# Antibody mutations against a bacterial DUF736 domain-containing protein

Target, a DUF736 domain-containing protein: MATIGTFTSTENGFTGSIRTLALNVKARISRVENPSDKGPQFRVYAGSVELGAAWQKTSEQGRDYLSVKLDDPSFPAPIYATLAEVEGEDGLQLIWSRPNRD

Starting antibody Fv, numbered sequentially along each chain: VH: EVQLVQSGAEVKKPGSSVKVSCKASGYSFSNSAISWVRQAPGQGLEWMGEISLLYNSTYYAQKFQGRVTITADESTSTAYMELSSLRSEDTAVYYCARREVGDDNFDYWGQGTLVTVSS VL: NFMLTQPHSVSESPGKTVTISCTRSSGSIRIQGVQWYQQRPGSAPTTVIYRNDERPSGVPDRFSGSIDSSSNSASLTISGLKTEDEADYYCQSINKFTFIYVFGGGTKLTVL

Nothing here comes from a measurement: every structure and every outcome is a prediction.

## Step 1: Light-chain K96H

Q: Does the antibody bind the target better with light-chain K96H?

A: No, predicted binding is about the same. In CDR-L3, the lysine rests against target S9 and hydrogen-bonds to it. Histidine instead bonds to the backbone of target T10 and touches S9 and F14. The trade appears even, and the starting design remains the running best.

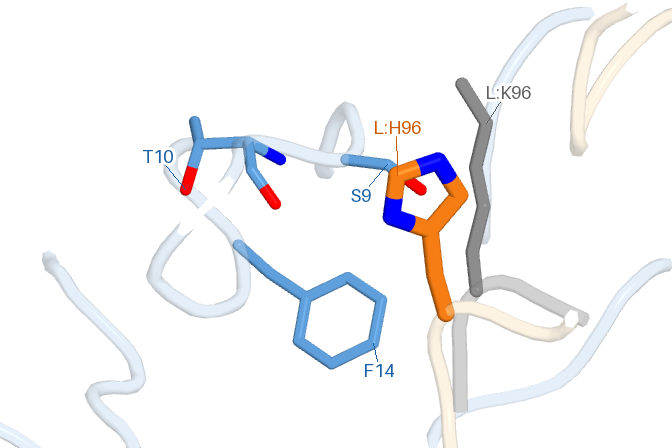
Light-chain K96H near target S9, T10 and F14, with the old side chain gray, the new one orange and target residues blue. These views use one predicted model apiece and draw its polar contacts as dashes; the text goes by what most predictions agree on, which may be fewer bonds.

## Step 2: Light-chain F97I

Q: Briefly, what does light-chain F97I do to binding?

A: It greatly impairs predicted binding. This CDR-L3 phenylalanine nestles among target F14, D64, Y65, L66 and L92. The isoleucine variant cannot be placed reliably, which suggests that a smaller, branched side chain cannot replace the ring on this largely hydrophobic patch. The phenylalanine stays.

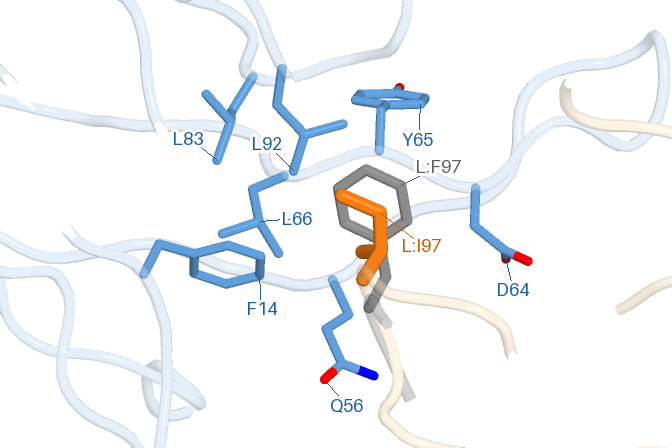
Light-chain F97I with target F14, Y65, L66 and L92.

## Step 3: Heavy-chain Y55E

Q: How is binding affected by heavy-chain Y55E?

A: Negatively, the prediction says. The CDR-H2 tyrosine lies against target loop residues E11 and N12. Glutamate instead forms a salt bridge with target R31, and heavy-chain N56 gains a backbone hydrogen bond to target N34. These polar gains apparently fail to repay the lost ring packing, so the tyrosine stays.

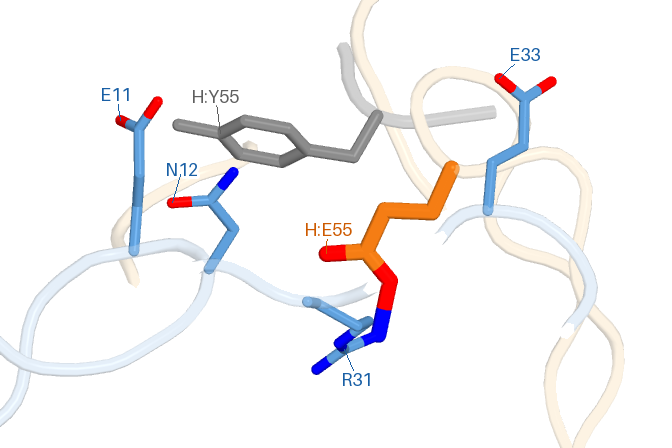
Heavy-chain Y55E with target E11, N12, R31 and E33.

## Step 4: Light-chain N95T

Q: Tighter or looser binding after light-chain N95T?

A: Much looser, as computed. The CDR-L3 asparagine touches target D64 and hydrogen-bonds to it, whereas the threonine variant has no dependable binding geometry. The reach and shape of the amide probably matter, and the mutation is dropped.

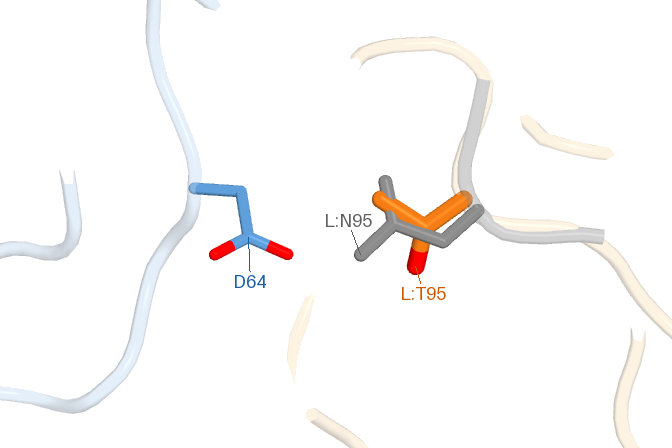
Light-chain N95T beside target D64.

## Step 5: Heavy-chain Y59N/R99K

Q: Does the heavy-chain Y59N/R99K variant still hold onto the target as well as before?

A: Yes, it is predicted to hold about as well. In CDR-H2, the tyrosine's packing and hydrogen bond with target R31 dwindle to a glancing touch from asparagine. In CDR-H3, arginine only grazes target E11, and lysine makes no lasting contact. The contacts do not explain why these losses cost so little. Neither mutation is kept.

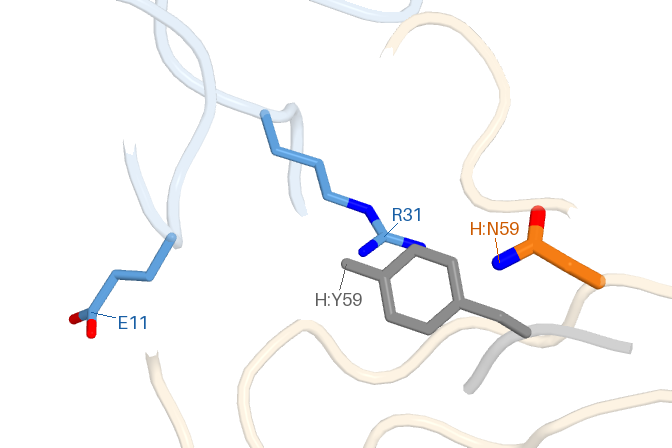
Heavy-chain Y59N with target E11 and R31.

## Step 6: Light-chain I31H

Q: Does light-chain I31H favour binding or disfavour it?

A: It disfavours predicted binding. The CDR-L1 isoleucine sits against target G91. Histidine leans on target D90 instead, and neighbouring light-chain R30 loses its salt bridge to that aspartate. The broken charge pair is a plausible cause, and the starting design remains the running best.

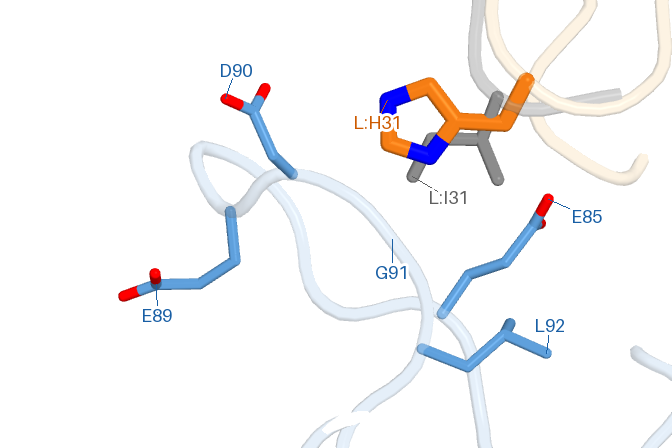
Light-chain I31H with target E85, D90 and G91.

## Step 7: Heavy-chain V101L

Q: Does the antibody bind the target better with heavy-chain V101L?

A: Yes, predicted binding is better. Both side chains at this CDR-H3 position touch target E11, but the longer leucine may fit more snugly against the glutamate's carbon stem. The gain comes even though heavy-chain E50 now lies close to the like charge of target E11. This variant becomes the running best.

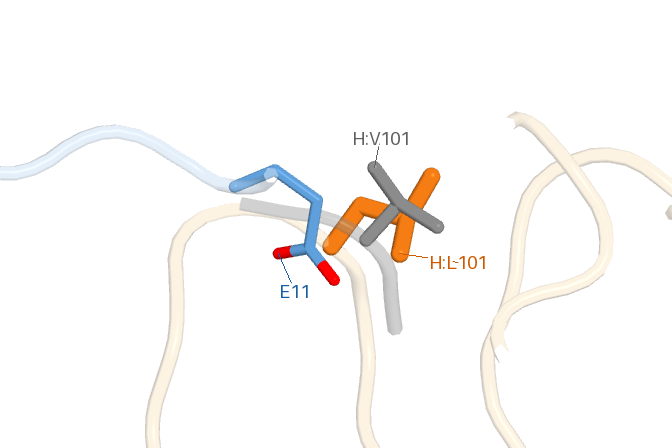
Heavy-chain V101L beside target E11.

## Step 8: Light-chain I31N

Q: Briefly, what does light-chain I31N do to binding?

A: It has essentially no predicted effect. In the running best, the isoleucine rests against target E85. Asparagine touches target D90 and hydrogen-bonds to the backbone of target E89, while light-chain R30 loses its own bond to that backbone and light-chain Q32 gains packing against target E85. The contacts seem merely redistributed, and isoleucine stays.

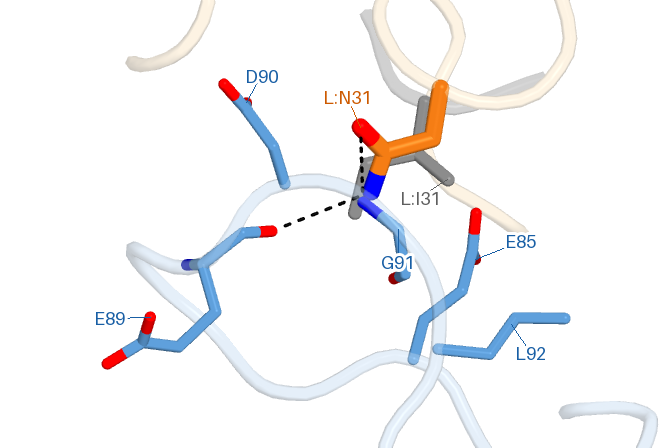
Light-chain I31N with target E85, E89 and D90.

## Step 9: Heavy-chain D107Y/light-chain E54K

Q: How is binding affected by heavy-chain D107Y/light-chain E54K?

A: Negatively, in the model. Neither the CDR-H3 position nor the CDR-L2 position keeps contact with the target before or after, so contacts offer no explanation. An indirect effect on loop shape or charge is possible, but neither mutation can be singled out. Both are dropped.

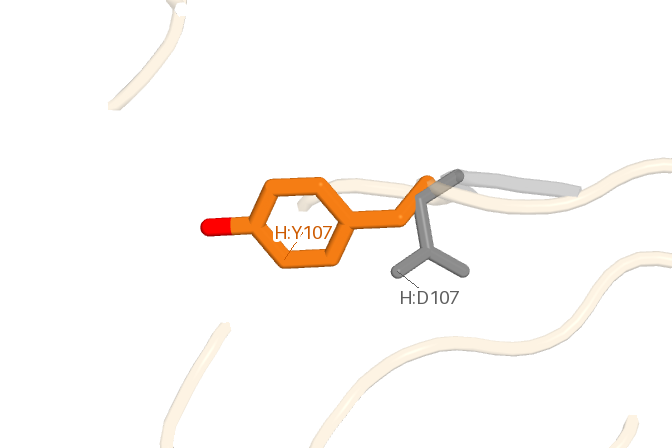
Heavy-chain D107Y, with no target residue near enough to draw.

## Step 10: Light-chain S26Y

Q: Tighter or looser binding after light-chain S26Y?

A: Neither, really, by prediction. The CDR-L1 serine only brushes target G62, while tyrosine lies against both G62 and R63. However, light-chain R30 loses its hydrogen bond to the backbone of target E89, perhaps cancelling the benefit. The running best is unchanged.

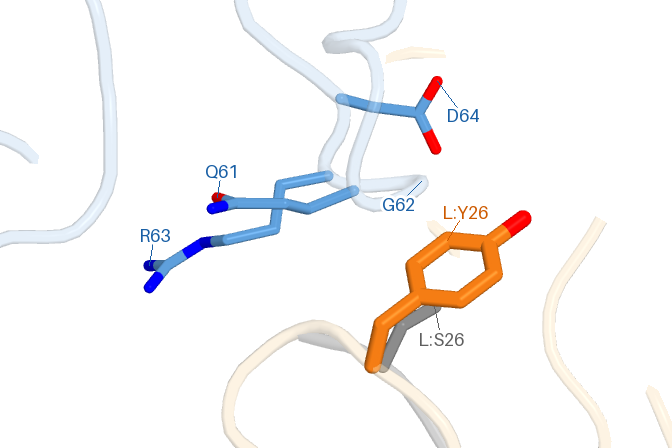
Light-chain S26Y with target Q61, G62, R63 and D64.

## Step 11: Light-chain F97S

Q: Does the light-chain F97S variant still hold onto the target as well as before?

A: No, it is predicted to hold on far less well. The ring contacts target F14, D64, Y65, L66, L83 and L92, and with serine no trustworthy arrangement of the complex emerges. A small, polar side chain presumably leaves this hydrophobic patch unfilled. The phenylalanine stays.

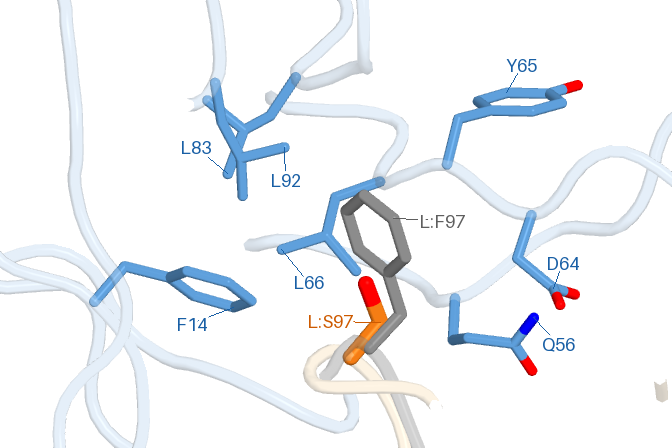
Light-chain F97S, laid onto the earlier design's pose, with target F14, Y65, L66, L83 and L92.

## Step 12: Light-chain N95R

Q: Does light-chain N95R favour binding or disfavour it?

A: It strongly disfavours computed binding. Asparagine hydrogen-bonds to target D64. Arginine touches that aspartate, forms a salt bridge with it and hydrogen-bonds to target T58, while heavy-chain E50 no longer sits near target E11. These changes look helpful and do not explain the result. Since threonine also fares badly, the site may need asparagine's particular size and shape. The mutation is dropped.

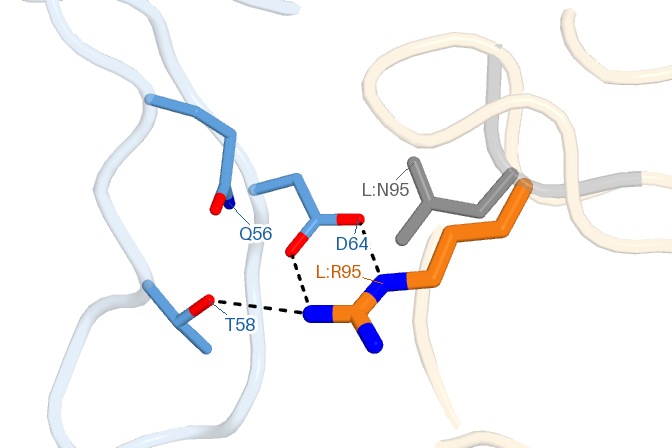
Light-chain N95R with target Q56, T58 and D64.

## Step 13: Heavy-chain R99D/light-chain F97L

Q: Briefly, what does heavy-chain R99D/light-chain F97L do to binding?

A: It severely impairs predicted binding. In the running best, heavy-chain R99 forms a salt bridge with target E11, and light-chain F97 covers the hydrophobic patch around target F14 and L66. The variant's placement is uncertain. Aspartate could repel target E11, and leucine lacks the ring's broad face, but this step cannot separate the two effects. Neither mutation is kept.

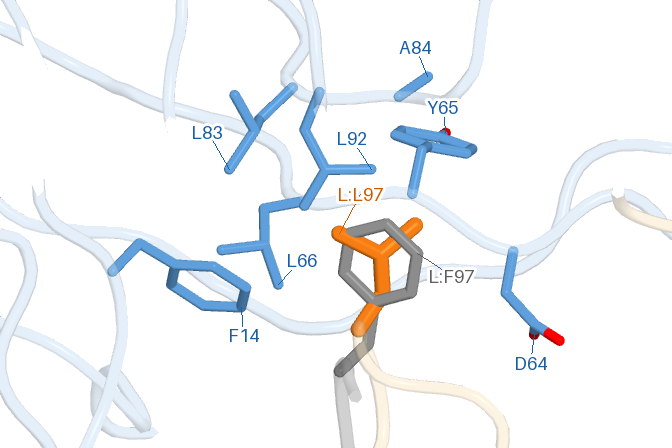
Light-chain F97L with target F14, Y65, L66, L83 and L92.

## Step 14: Light-chain F99M

Q: How is binding affected by light-chain F99M?

A: Positively, as modelled. This CDR-L3 phenylalanine touches target F42, whereas methionine lies against target R31. Light-chain K96 and F97 gain backbone hydrogen bonds to that arginine, although heavy-chain Y59 loses its packing there. The slimmer, flexible methionine may let the arginine settle against the loop. The mutation joins heavy-chain V101L in the running best.

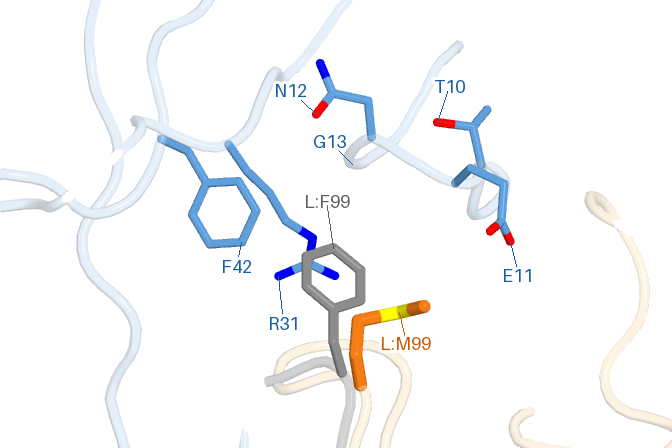
Light-chain F99M with target residues including R31 and F42.

## Step 15: Heavy-chain S52N/D103E

Q: Tighter or looser binding after heavy-chain S52N/D103E?

A: Tighter, by prediction. In CDR-H2, serine scarcely reaches target E11, while asparagine hydrogen-bonds to it. In CDR-H3, aspartate has no stable target contact, and glutamate just skims target E11. The new hydrogen bond is a plausible contributor, but neither mutation is tested alone, so the credit belongs to the pair. Both enter the running best.

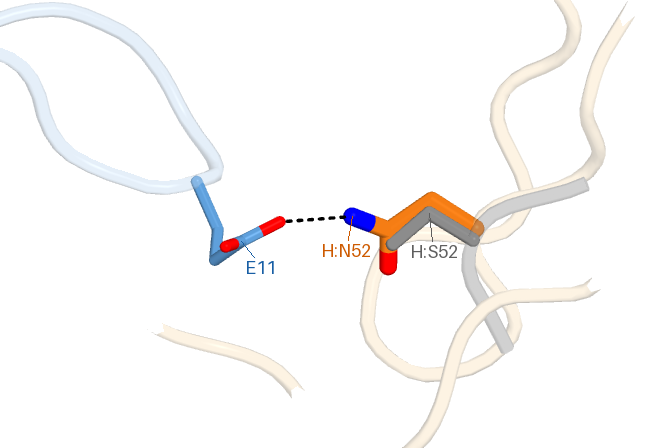
Heavy-chain S52N beside target E11.

## Step 16: Light-chain S26N

Q: Does the light-chain S26N variant still hold onto the target as well as before?

A: Yes, it is expected to hold about as well. In the running best, serine touches target G62 and hydrogen-bonds to its backbone. Asparagine keeps the touch without the bond, suggesting that this bond adds little. The serine stays.

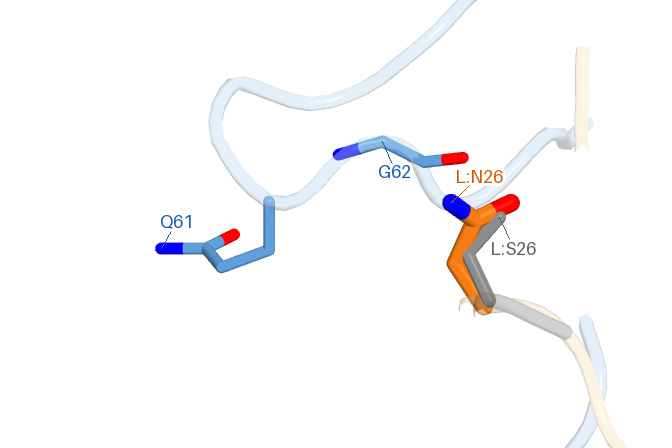
Light-chain S26N with target Q61 and G62.

## The best design and what the target wants

The best design overall carries heavy-chain S52N/V101L/D103E and light-chain F99M. It is predicted to bind far better than the start, and its interface is modelled with confidence.

Final sequence: VH: EVQLVQSGAEVKKPGSSVKVSCKASGYSFSNSAISWVRQAPGQGLEWMGEINLLYNSTYYAQKFQGRVTITADESTSTAYMELSSLRSEDTAVYYCARRELGEDNFDYWGQGTLVTVSS VL: NFMLTQPHSVSESPGKTVTISCTRSSGSIRIQGVQWYQQRPGSAPTTVIYRNDERPSGVPDRFSGSIDSSSNSASLTISGLKTEDEADYYCQSINKFTMIYVFGGGTKLTVL

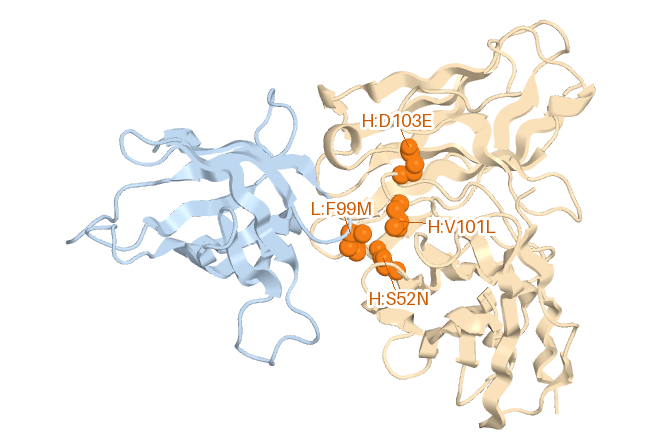
The whole final complex, with the target pale blue, the antibody pale orange and the side chains that differ from the start as orange spheres.

Above all, the predictions favour keeping light-chain F97, an aromatic ring against target F14, Y65, L66 and L92, and light-chain N95, a compact amide bonded to target D64. Nearby, they prefer flexible methionine at light-chain position 99, with the CDR-L3 backbone engaging target R31.

Around target E11, they favour packing from heavy-chain Y55 and L101 combined with polar partners: heavy-chain R99, the G102 backbone and N52, the last tested only alongside heavy-chain E103. In CDR-L1, they appear to favour preserving the salt bridge from light-chain R30 to target D90, while light-chain S28, I31 and Q32 meet target E85.

Light-chain positions 26 and 96 tolerate the replacements tried, without gain. The predictions argue against smaller, non-aromatic residues at light-chain 97, threonine or arginine at light-chain 95, histidine at light-chain 31, glutamate at heavy-chain 55, and the heavy-chain D107Y/light-chain E54K pair. On this target, a new salt bridge does not by itself mean better predicted binding.